# Fitting a nanobody to a Bacteroidales DUF1573 protein

The nanobody covers a patch of strands and adjoining loops on a DUF1573 domain-containing protein from Bacteroidales. The strands mix charged and hydrophobic side chains, while the loops are rich in lysine.

Target: MRIIKVIFGFSILLTFSCGSKSTTTAEQVLDSTRFAELTYIDDFFDAGTVHSGEQVKHSFRFRNTGNAPLVVKDIIPSCGCTKVEVSKKILKPNEEAYIDVIFDSKGWYGSQYKAVTLRTNGVIREKSVTLKVNVIP

Starting nanobody: QGQLVESGGGLVQPGGSLRLSCADAGDNFGSYTMAWYRQAPGKERELVARISTIGVTNYADFVKGRFTISRDNAKSTLYLQMNSLKPEDTAMYYCARLNVDSLEDDYWGQGTRVTVSA

Co-folded model of the target and the binder:
């Protein structure tokens, strides 16, 4: 009768044989090894000095340095004075694209720092670039 | 349609100039980022210049200051003004309409030949 309780101890074999080890490990490894990564080639540009009313144009370069497709979900300028566009919203691994920026300096004066944020499926969900310009009359 | 037709290529001496044109027979030319690419014999196709829908331009390092990309949305036409041409600019030049929203490739014209002969 006490031998049957020892046989119930071998029911612990269910904890060894379940696919939790192989399935979980494989899924965790696959999940951890597949990622998109946004990397800026340049994330800062100083446009120097302009007169108020001039447009300031720049393109920031970025690359998908991950091993899965990078998706640009949103492009968020720091103000409505900044018109923005990306050249690609879906990038293959190692593919490059641009953030195109136009700052309208009308009504602005002094040192201006205009940020543009990409929201993506990358490991770091939001990453920004900055345009600096000094605006004089 | 969406056809892109390049023109303005030819034979030119070093230091000369050419103006390339690309007519877009399709709709919504103004909604596309447009680009010029080139491919020299035995080389990979490479970006020369691009112009965004909002008018921002980029140039490859090798052409900066010598070439100017522009567009006329009313005429659905893309341009490349090429000045101070060098023998190493010899290539087939392609107009491209860039795909923004998918993993699929851009749409390409058939190209125009530029030969810079010393």
């Amino acid at each position: 009768m006490r031998i049957i309780k020892v046989i119930f101890g071998f029911s612990i074999l269910l904890t060894f044989s379940c696919g939790s080890k192989s399935t979980t490990t494989a899924e965790q490894v696959l999940d951890s090894t597949r990622f998109a990564e946004l990397t800026y080639i340049d994330d800062f540009f100083d446009a120097g000095t302009v007169h108020s009313g001039e447009q300031v144009k720049h393109s920031f370069r970025f690359r998908n340095t991950g091993n899965a497709p990078l998706v640009v979900k949103d492009i968020i300028p720091s103000c409505g004075c900044t018109k923005v566009e990306v050249s690609k919203k879906i990038l293959k691994p190692n593919e490059e694209a641009y953030i195109d920026v136009i700052f309208d300096s009308k009504g602005w004066y002094g040192s201006q720092y205009k940020a543009v944020t990409l929201r993506t499926n990358g490991v770091i969900r939001e990453k920004s670039v900055t345009l600096k310009v000094n605006v004089i009359p | 349609q969406g056809q892109l037709v390049e023109s303005g290529g030819g034979l030119v001496q070093p230091g000369g100039s050419l103006r390339l044109s690309c007519a877009d027979a399709g709709d919504n030319f103004g909604s596309y980022t447009m680009a010029w690419y080139r491919q020299a014999p035995g080389k990979e196709r490479e970006l020369v210049a691009r112009i965004s829908t909002i008018g921002v331009t980029n140039y490859a390092d090798f052409v900066k200051g010598r070439f100017t990309i522009s567009r006329d949305n009313a005429k659905s036409t893309l341009y490349l003004q090429m000045n101070s041409l060098k023998p190493e600019d010899t290539a087939m030049y392609y107009c491209a309409r860039l795909n923004v929203d998918s993993l699929e490739d851009d749409y390409w014209g058939q190209g125009t030949r530029v030969t810079v002969s010393a």

All structures and binding outcomes here are computed, with none measured experimentally. Numbering is sequential along each chain, without an antibody scheme. Each candidate mutates the incumbent, the best design so far, and residues are the nanobody's unless marked as the target's.

## Candidate 1

Q: What do isoleucine in place of Thr33 and arginine in place of Thr53 do?

A: Predicted binding is stronger, and both mutations are kept. In CDR2, Thr53 hydrogen-bonds to target Glu85, whereas arginine offers that acid a salt bridge. In CDR1, Ile33 gains packing against target Ser87. Either could supply the benefit.

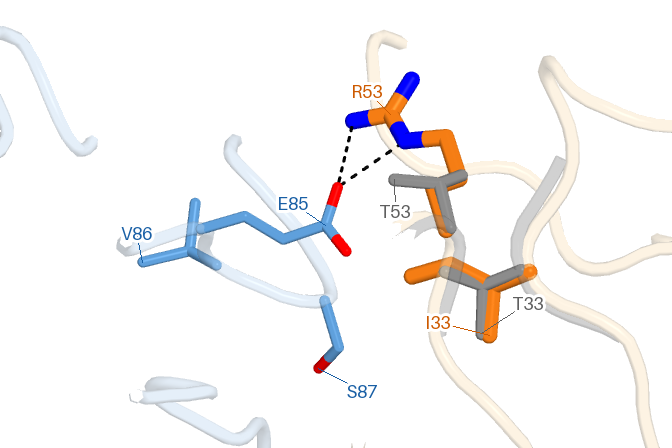
Positions 33 and 53 appear with the old threonines gray, the new isoleucine and arginine orange, and target Glu85, Val86 and Ser87 blue. The close-ups each come from a single predicted structure, whose polar contacts are dashed; the text goes by what most predictions agree on, which may be fewer bonds.

## Candidate 2

Q: How does proline in place of Asn58 fare?

A: It is predicted to boost binding and joins the incumbent. This CDR2 residue trades a hydrogen bond to target Ser59 and contact with target Tyr98 for packing against that serine. Leu103 gains a backbone hydrogen bond to target Lys92. Proline may help by stiffening the backbone.

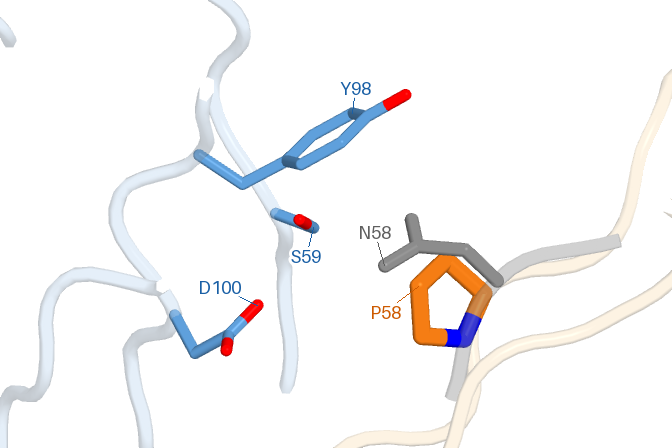
Proline replaces Asn58 near target Ser59 and Tyr98.

## Candidate 3

Q: What about asparagine in place of Ile54 and lysine in place of Asp105?

A: Predicted binding is much weaker. Ile54 lies against target Lys83, Val84, Glu85, Asp100 and Ile102; asparagine adds hydrogen bonds but covers less. In CDR3, reversing the charge removes a salt bridge to target Lys92.

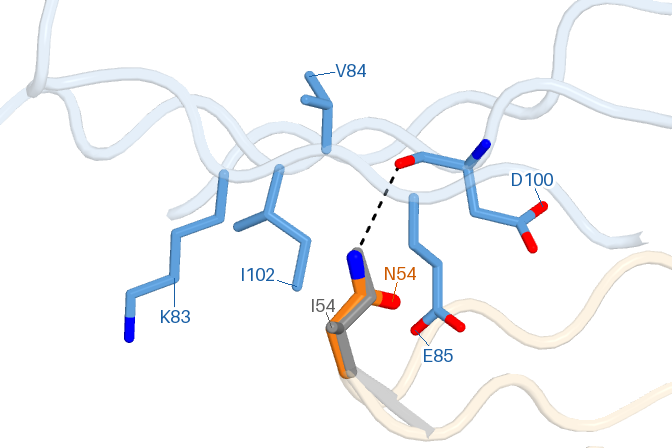
Asparagine replaces Ile54 beside target Lys83, Glu85 and Ile102.

## Candidate 4

Q: What follows from aspartate in place of Ser52 and serine in place of Val100?

A: The pair is predicted to diminish binding greatly, leaving no reliable pose. Aspartate may be repelled by target Asp100, which Ser52 touches, and serine probably sacrifices valine's packing along target Ser87 to Lys89.

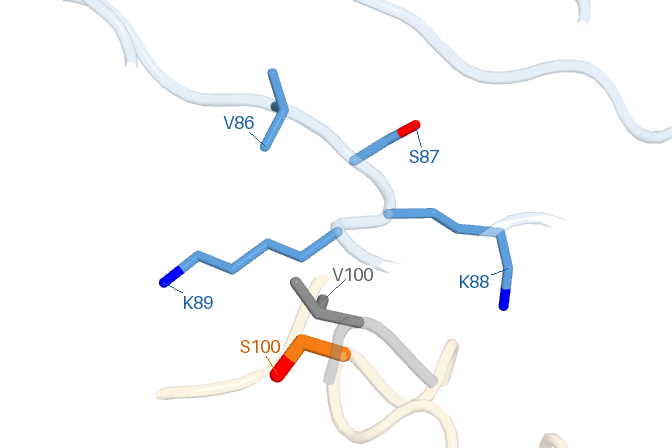
Serine replaces Val100, overlaid on the incumbent's pose by target Ser87, Lys88 and Lys89.

## Candidate 5

Q: How do tryptophan in place of Arg50 and tyrosine in place of Ile54 fare?

A: Predicted binding is far weaker, and the nanobody's placement is uncertain. Tryptophan cannot reproduce Arg50's salt bridge to target Asp100, and tyrosine may be too bulky for isoleucine's seat on the strands.

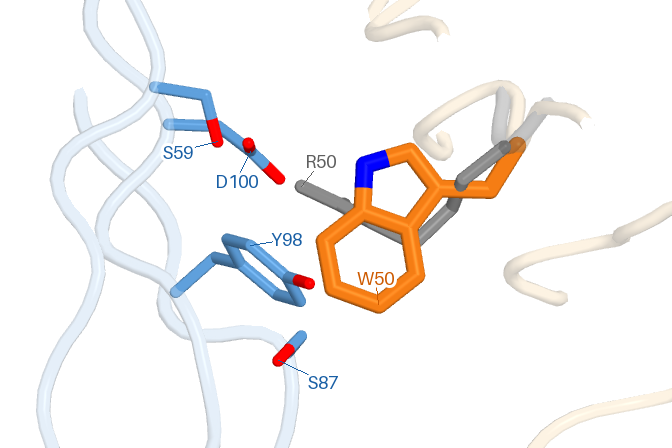
Tryptophan replaces Arg50, overlaid on the incumbent's pose by target Tyr98 and Asp100.

## Candidate 6

Q: What happens with glycine in place of Ser52 and proline in place of Asn99?

A: Predicted binding weakens. Glycine loses serine's contact with target Asp100, and Pro58 leaves target Ser59. Pro99 preserves the backbone hydrogen bond to target Lys88, so a looser CDR2 is one possible cause.

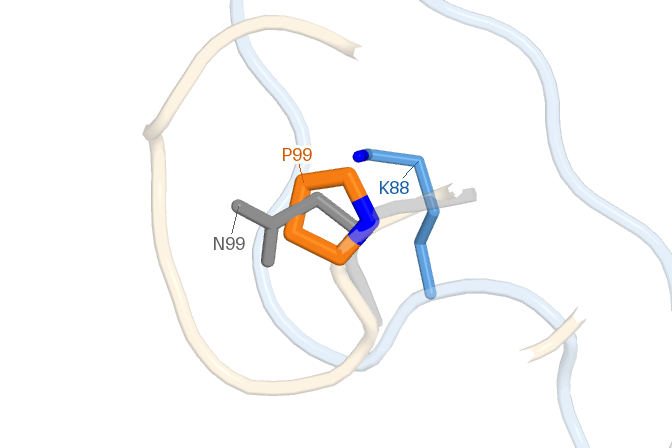
Proline replaces Asn99 beside target Lys88.

## Candidate 7

Q: What about leucine in place of Arg50 and lysine in place of Val56?

A: They are predicted to diminish binding sharply, and no dependable pose emerges. Leucine cannot make arginine's polar bonds to target Ser59 and Asp100, while lysine may fit poorly where compact valine meets target Asp100 and Ile102.

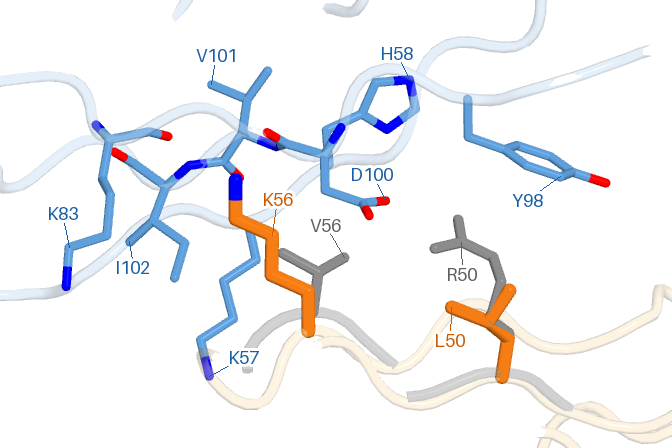
Leucine and lysine replace Arg50 and Val56, overlaid on the incumbent's pose by target Asp100 and Ile102.

## Candidate 8

Q: What do glutamine in place of Arg53 and leucine in place of Pro58 do?

A: Predicted binding is much weaker, with the pose unresolved. Neutral glutamine cannot form the salt bridge to target Glu85, and leucine removes proline's rigidity beside target Ser59. Both may contribute.

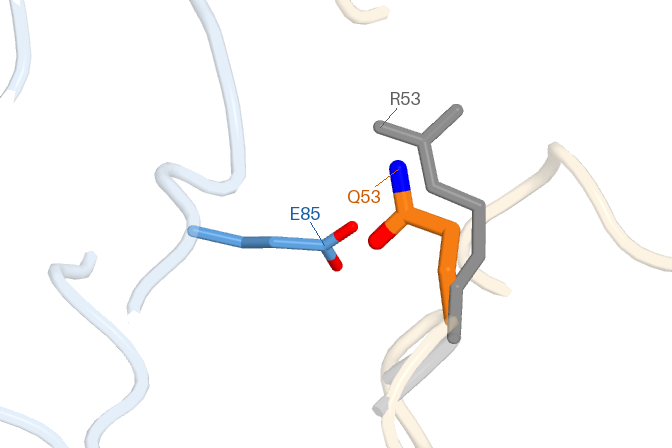
Glutamine replaces Arg53 near target Glu85.

## Candidate 9

Q: How do lysine in place of Arg50 and tyrosine in place of Asp101 compare with the incumbent?

A: Far weaker binding is predicted. Lysine keeps the salt bridge to target Asp100 but loses the hydrogen bond to target Ser59. Tyrosine reduces a salt bridge with target Lys89 to simple packing. Extra contacts with target Tyr98 apparently cannot compensate.

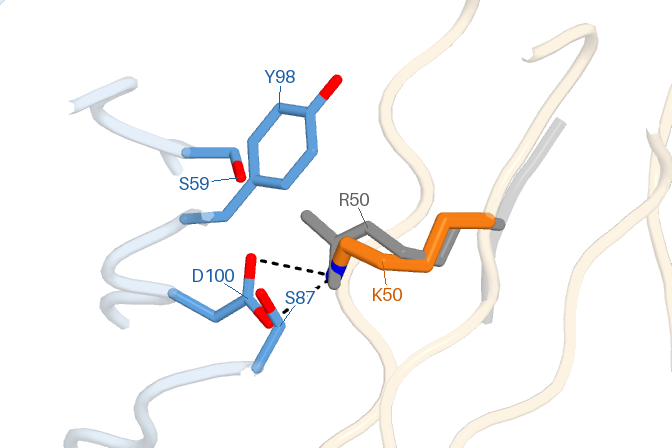
Lysine replaces Arg50 among target Ser59, Tyr98 and Asp100.

## Candidate 10

Q: What comes of arginine in place of Ser52 and leucine in place of Ser102?

A: Predicted binding is greatly diminished, and no trustworthy pose remains. Arginine could pair with target Asp100 but may crowd Arg50, already there. Leucine adds bulk where serine only grazes target Lys88 and Ile90.

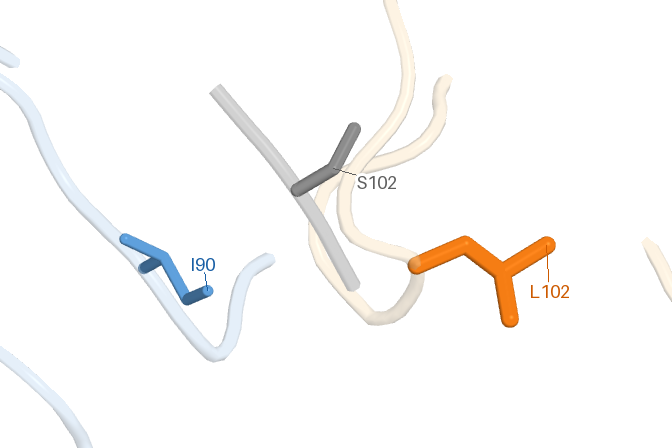
Leucine replaces Ser102, overlaid on the incumbent's pose by target Ile90.

## Candidate 11

Q: And lysine in place of Arg50 with histidine in place of Ser52?

A: Binding is predicted to be much weaker, with no clear placement. Both original residues touch target Asp100. Lysine retains the charge without arginine's branched hydrogen-bonding tip, and histidine may overfill serine's space.

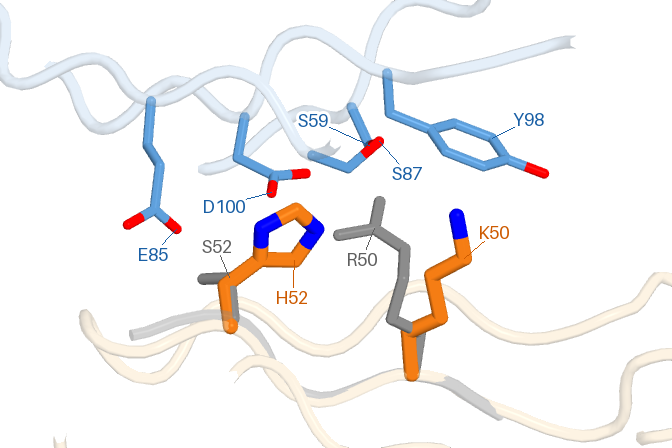
Lysine and histidine replace Arg50 and Ser52, overlaid on the incumbent's pose by target Ser59 and Asp100.

## Candidate 12

Q: What does isoleucine in place of Ser102 do alone?

A: It is predicted to diminish binding. Despite its larger hydrophobic surface, isoleucine still only brushes target Ile90. Neighboring Leu103 loses its backbone hydrogen bond to target Lys92, suggesting a shift in CDR3.

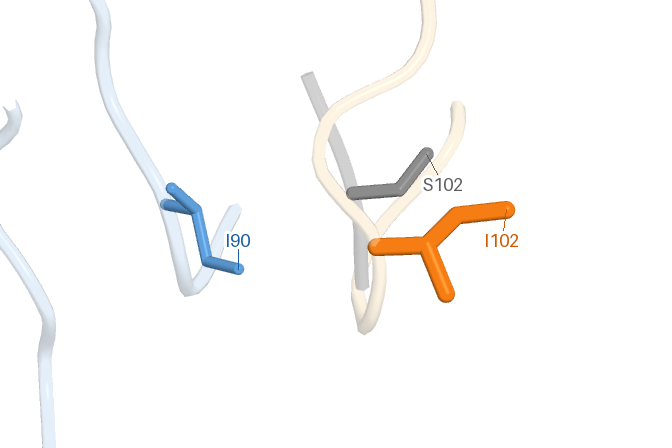
Isoleucine replaces Ser102 near target Ile90.

## Candidate 13

Q: What about threonine in place of Ser102 and isoleucine in place of Leu103?

A: Predicted binding is stronger, and both are carried forward. Thr102 and Glu104 gain backbone hydrogen bonds to target Lys88. Ile103 keeps leucine's packing against target Ile90 and Lys92 and adds target Pro69. These gains seem to outweigh losing the backbone bond to target Lys92 and Ser52's contact with target Asp100.

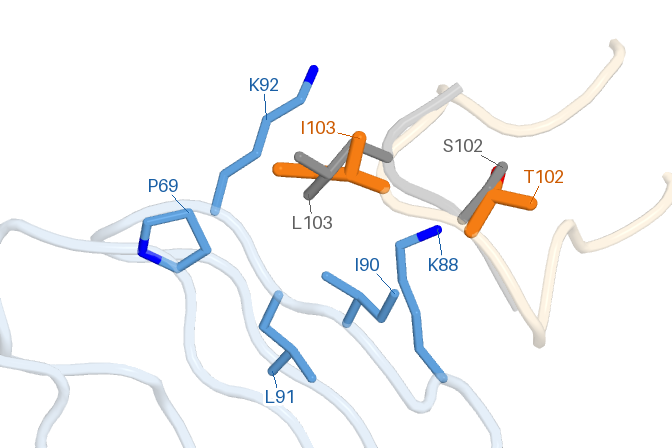
Threonine and isoleucine replace Ser102 and Leu103 beside target Pro69, Lys88 and Ile90.

## Candidate 14

Q: How do tryptophan in place of Arg50 and methionine in place of Thr102 fare?

A: Together they are predicted to diminish binding severely, without a credible pose. Tryptophan removes a charge partner for target Asp100, and the long methionine may unsettle CDR3 where threonine bonds to target Lys88.

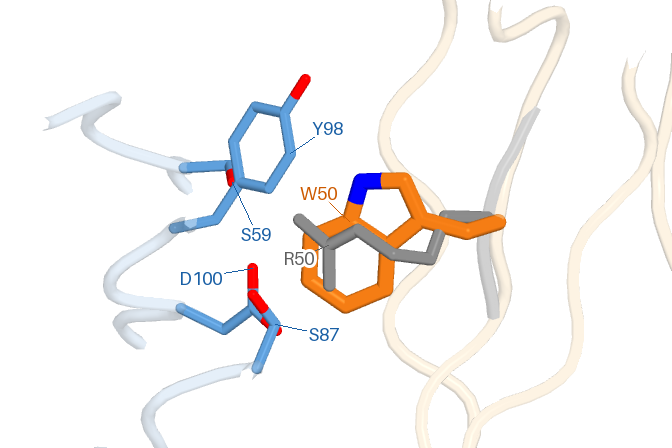
Tryptophan replaces Arg50, overlaid on the incumbent's pose by target Ser59 and Asp100.

## Candidate 15

Q: What happens with arginine in place of Ile33 and lysine in place of Arg53?

A: Predicted binding is weaker. The salt bridge to target Glu85 moves from position 53 to 33, but packing against target Ser87 disappears, as do the bonds from Thr102 and Glu104 to target Lys88. Pairing the charge appears insufficient by itself.

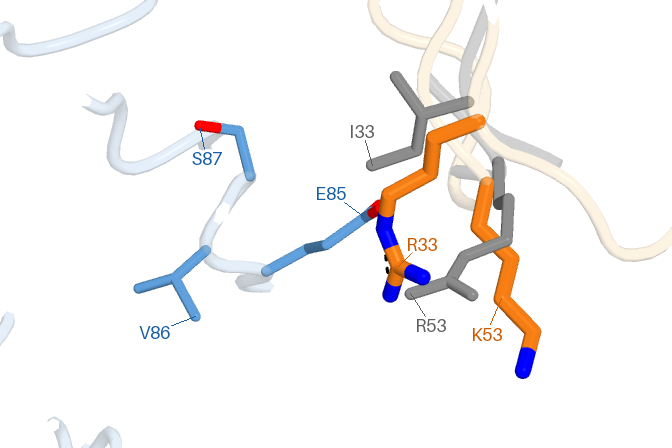
Arginine and lysine replace Ile33 and Arg53 near target Glu85 and Ser87.

## Candidate 16

Q: What follows from proline in place of Arg53 and histidine in place of Glu104?

A: Much weaker binding is predicted. Proline still touches target Glu85 but lacks arginine's salt bridge and backbone hydrogen bond. Positions 102 and 104 both release target Lys88, so CDR2 and CDR3 each lose attachments.

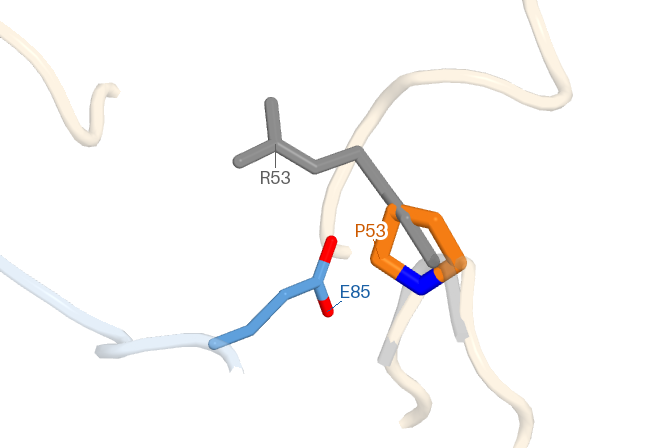
Proline replaces Arg53 beside target Glu85.

## Candidate 17

Q: What does isoleucine in place of Thr57 do?

A: Predicted binding is essentially unchanged, so the incumbent stays. Although this CDR2 position lies between two interface residues, neither side chain makes lasting contact with the target.

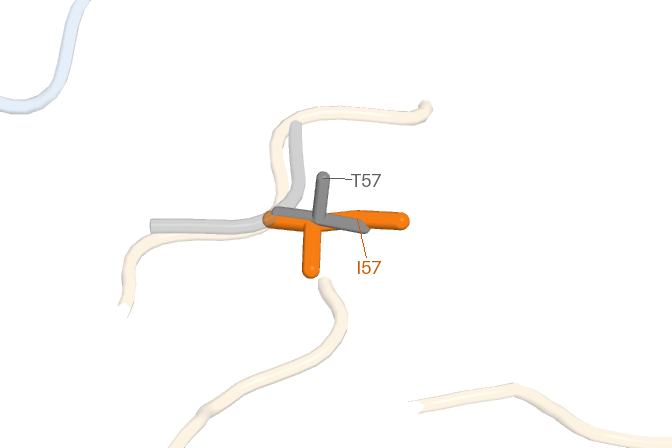
Isoleucine replaces Thr57, with no target residue close enough to draw.

## Candidate 18

Q: And asparagine in place of Ser31?

A: Predicted binding holds about level, and the mutation is not kept. Neither residue steadily engages the target from this CDR1 position. Ser52 regains contact with target Asp100, without evident benefit.

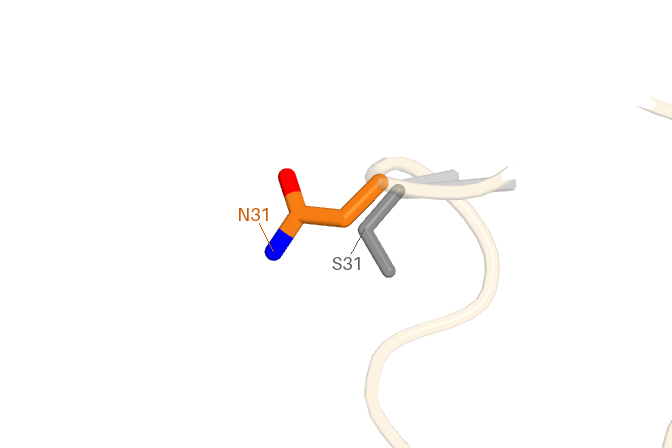
Asparagine replaces Ser31, with no target residue close enough to draw.

## What the target wants

The best design is candidate 13, carrying Ile33, Arg53, Pro58, Thr102 and Ile103. Its predicted binding is far stronger than the starting nanobody's, and its interface is modelled with confidence.

Final nanobody: QGQLVESGGGLVQPGGSLRLSCADAGDNFGSYIMAWYRQAPGKERELVARISRIGVTPYADFVKGRFTISRDNAKSTLYLQMNSLKPEDTAMYYCARLNVDTIEDDYWGQGTRVTVSA

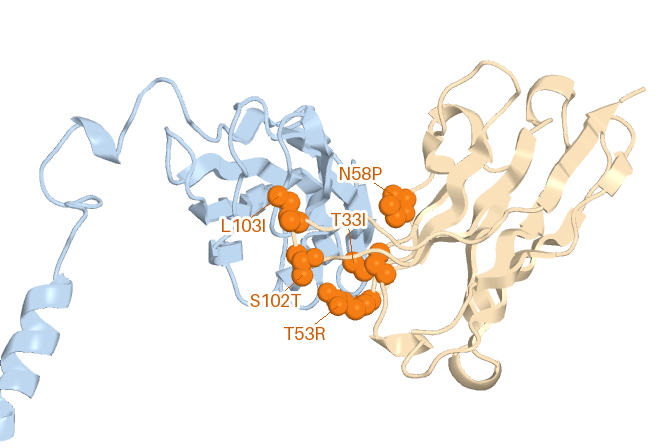
The final complex shows the target pale blue, the nanobody pale orange and the mutated side chains as orange spheres.

On the strands, the predictions favor Arg50 and Arg53 opposite target Asp100 and Glu85, surrounded by nonpolar packing from Ile33, Ile54, Val56 and Pro58. Along the loops, they favor acidic Asp101 and Asp105 opposite target Lys89 and Lys92, branched hydrophobic Val100 and Ile103, and a CDR3 that makes backbone hydrogen bonds to target Lys88 and Lys89. Small polar residues appear to suit positions 52 and 102.

The predictions disfavor designs that remove those salt bridges, swap either arginine even for lysine, enlarge Ser52 or put a large hydrophobic residue at position 102. Most of this evidence comes from paired mutations, so the overall pattern is firmer than the case for any single residue.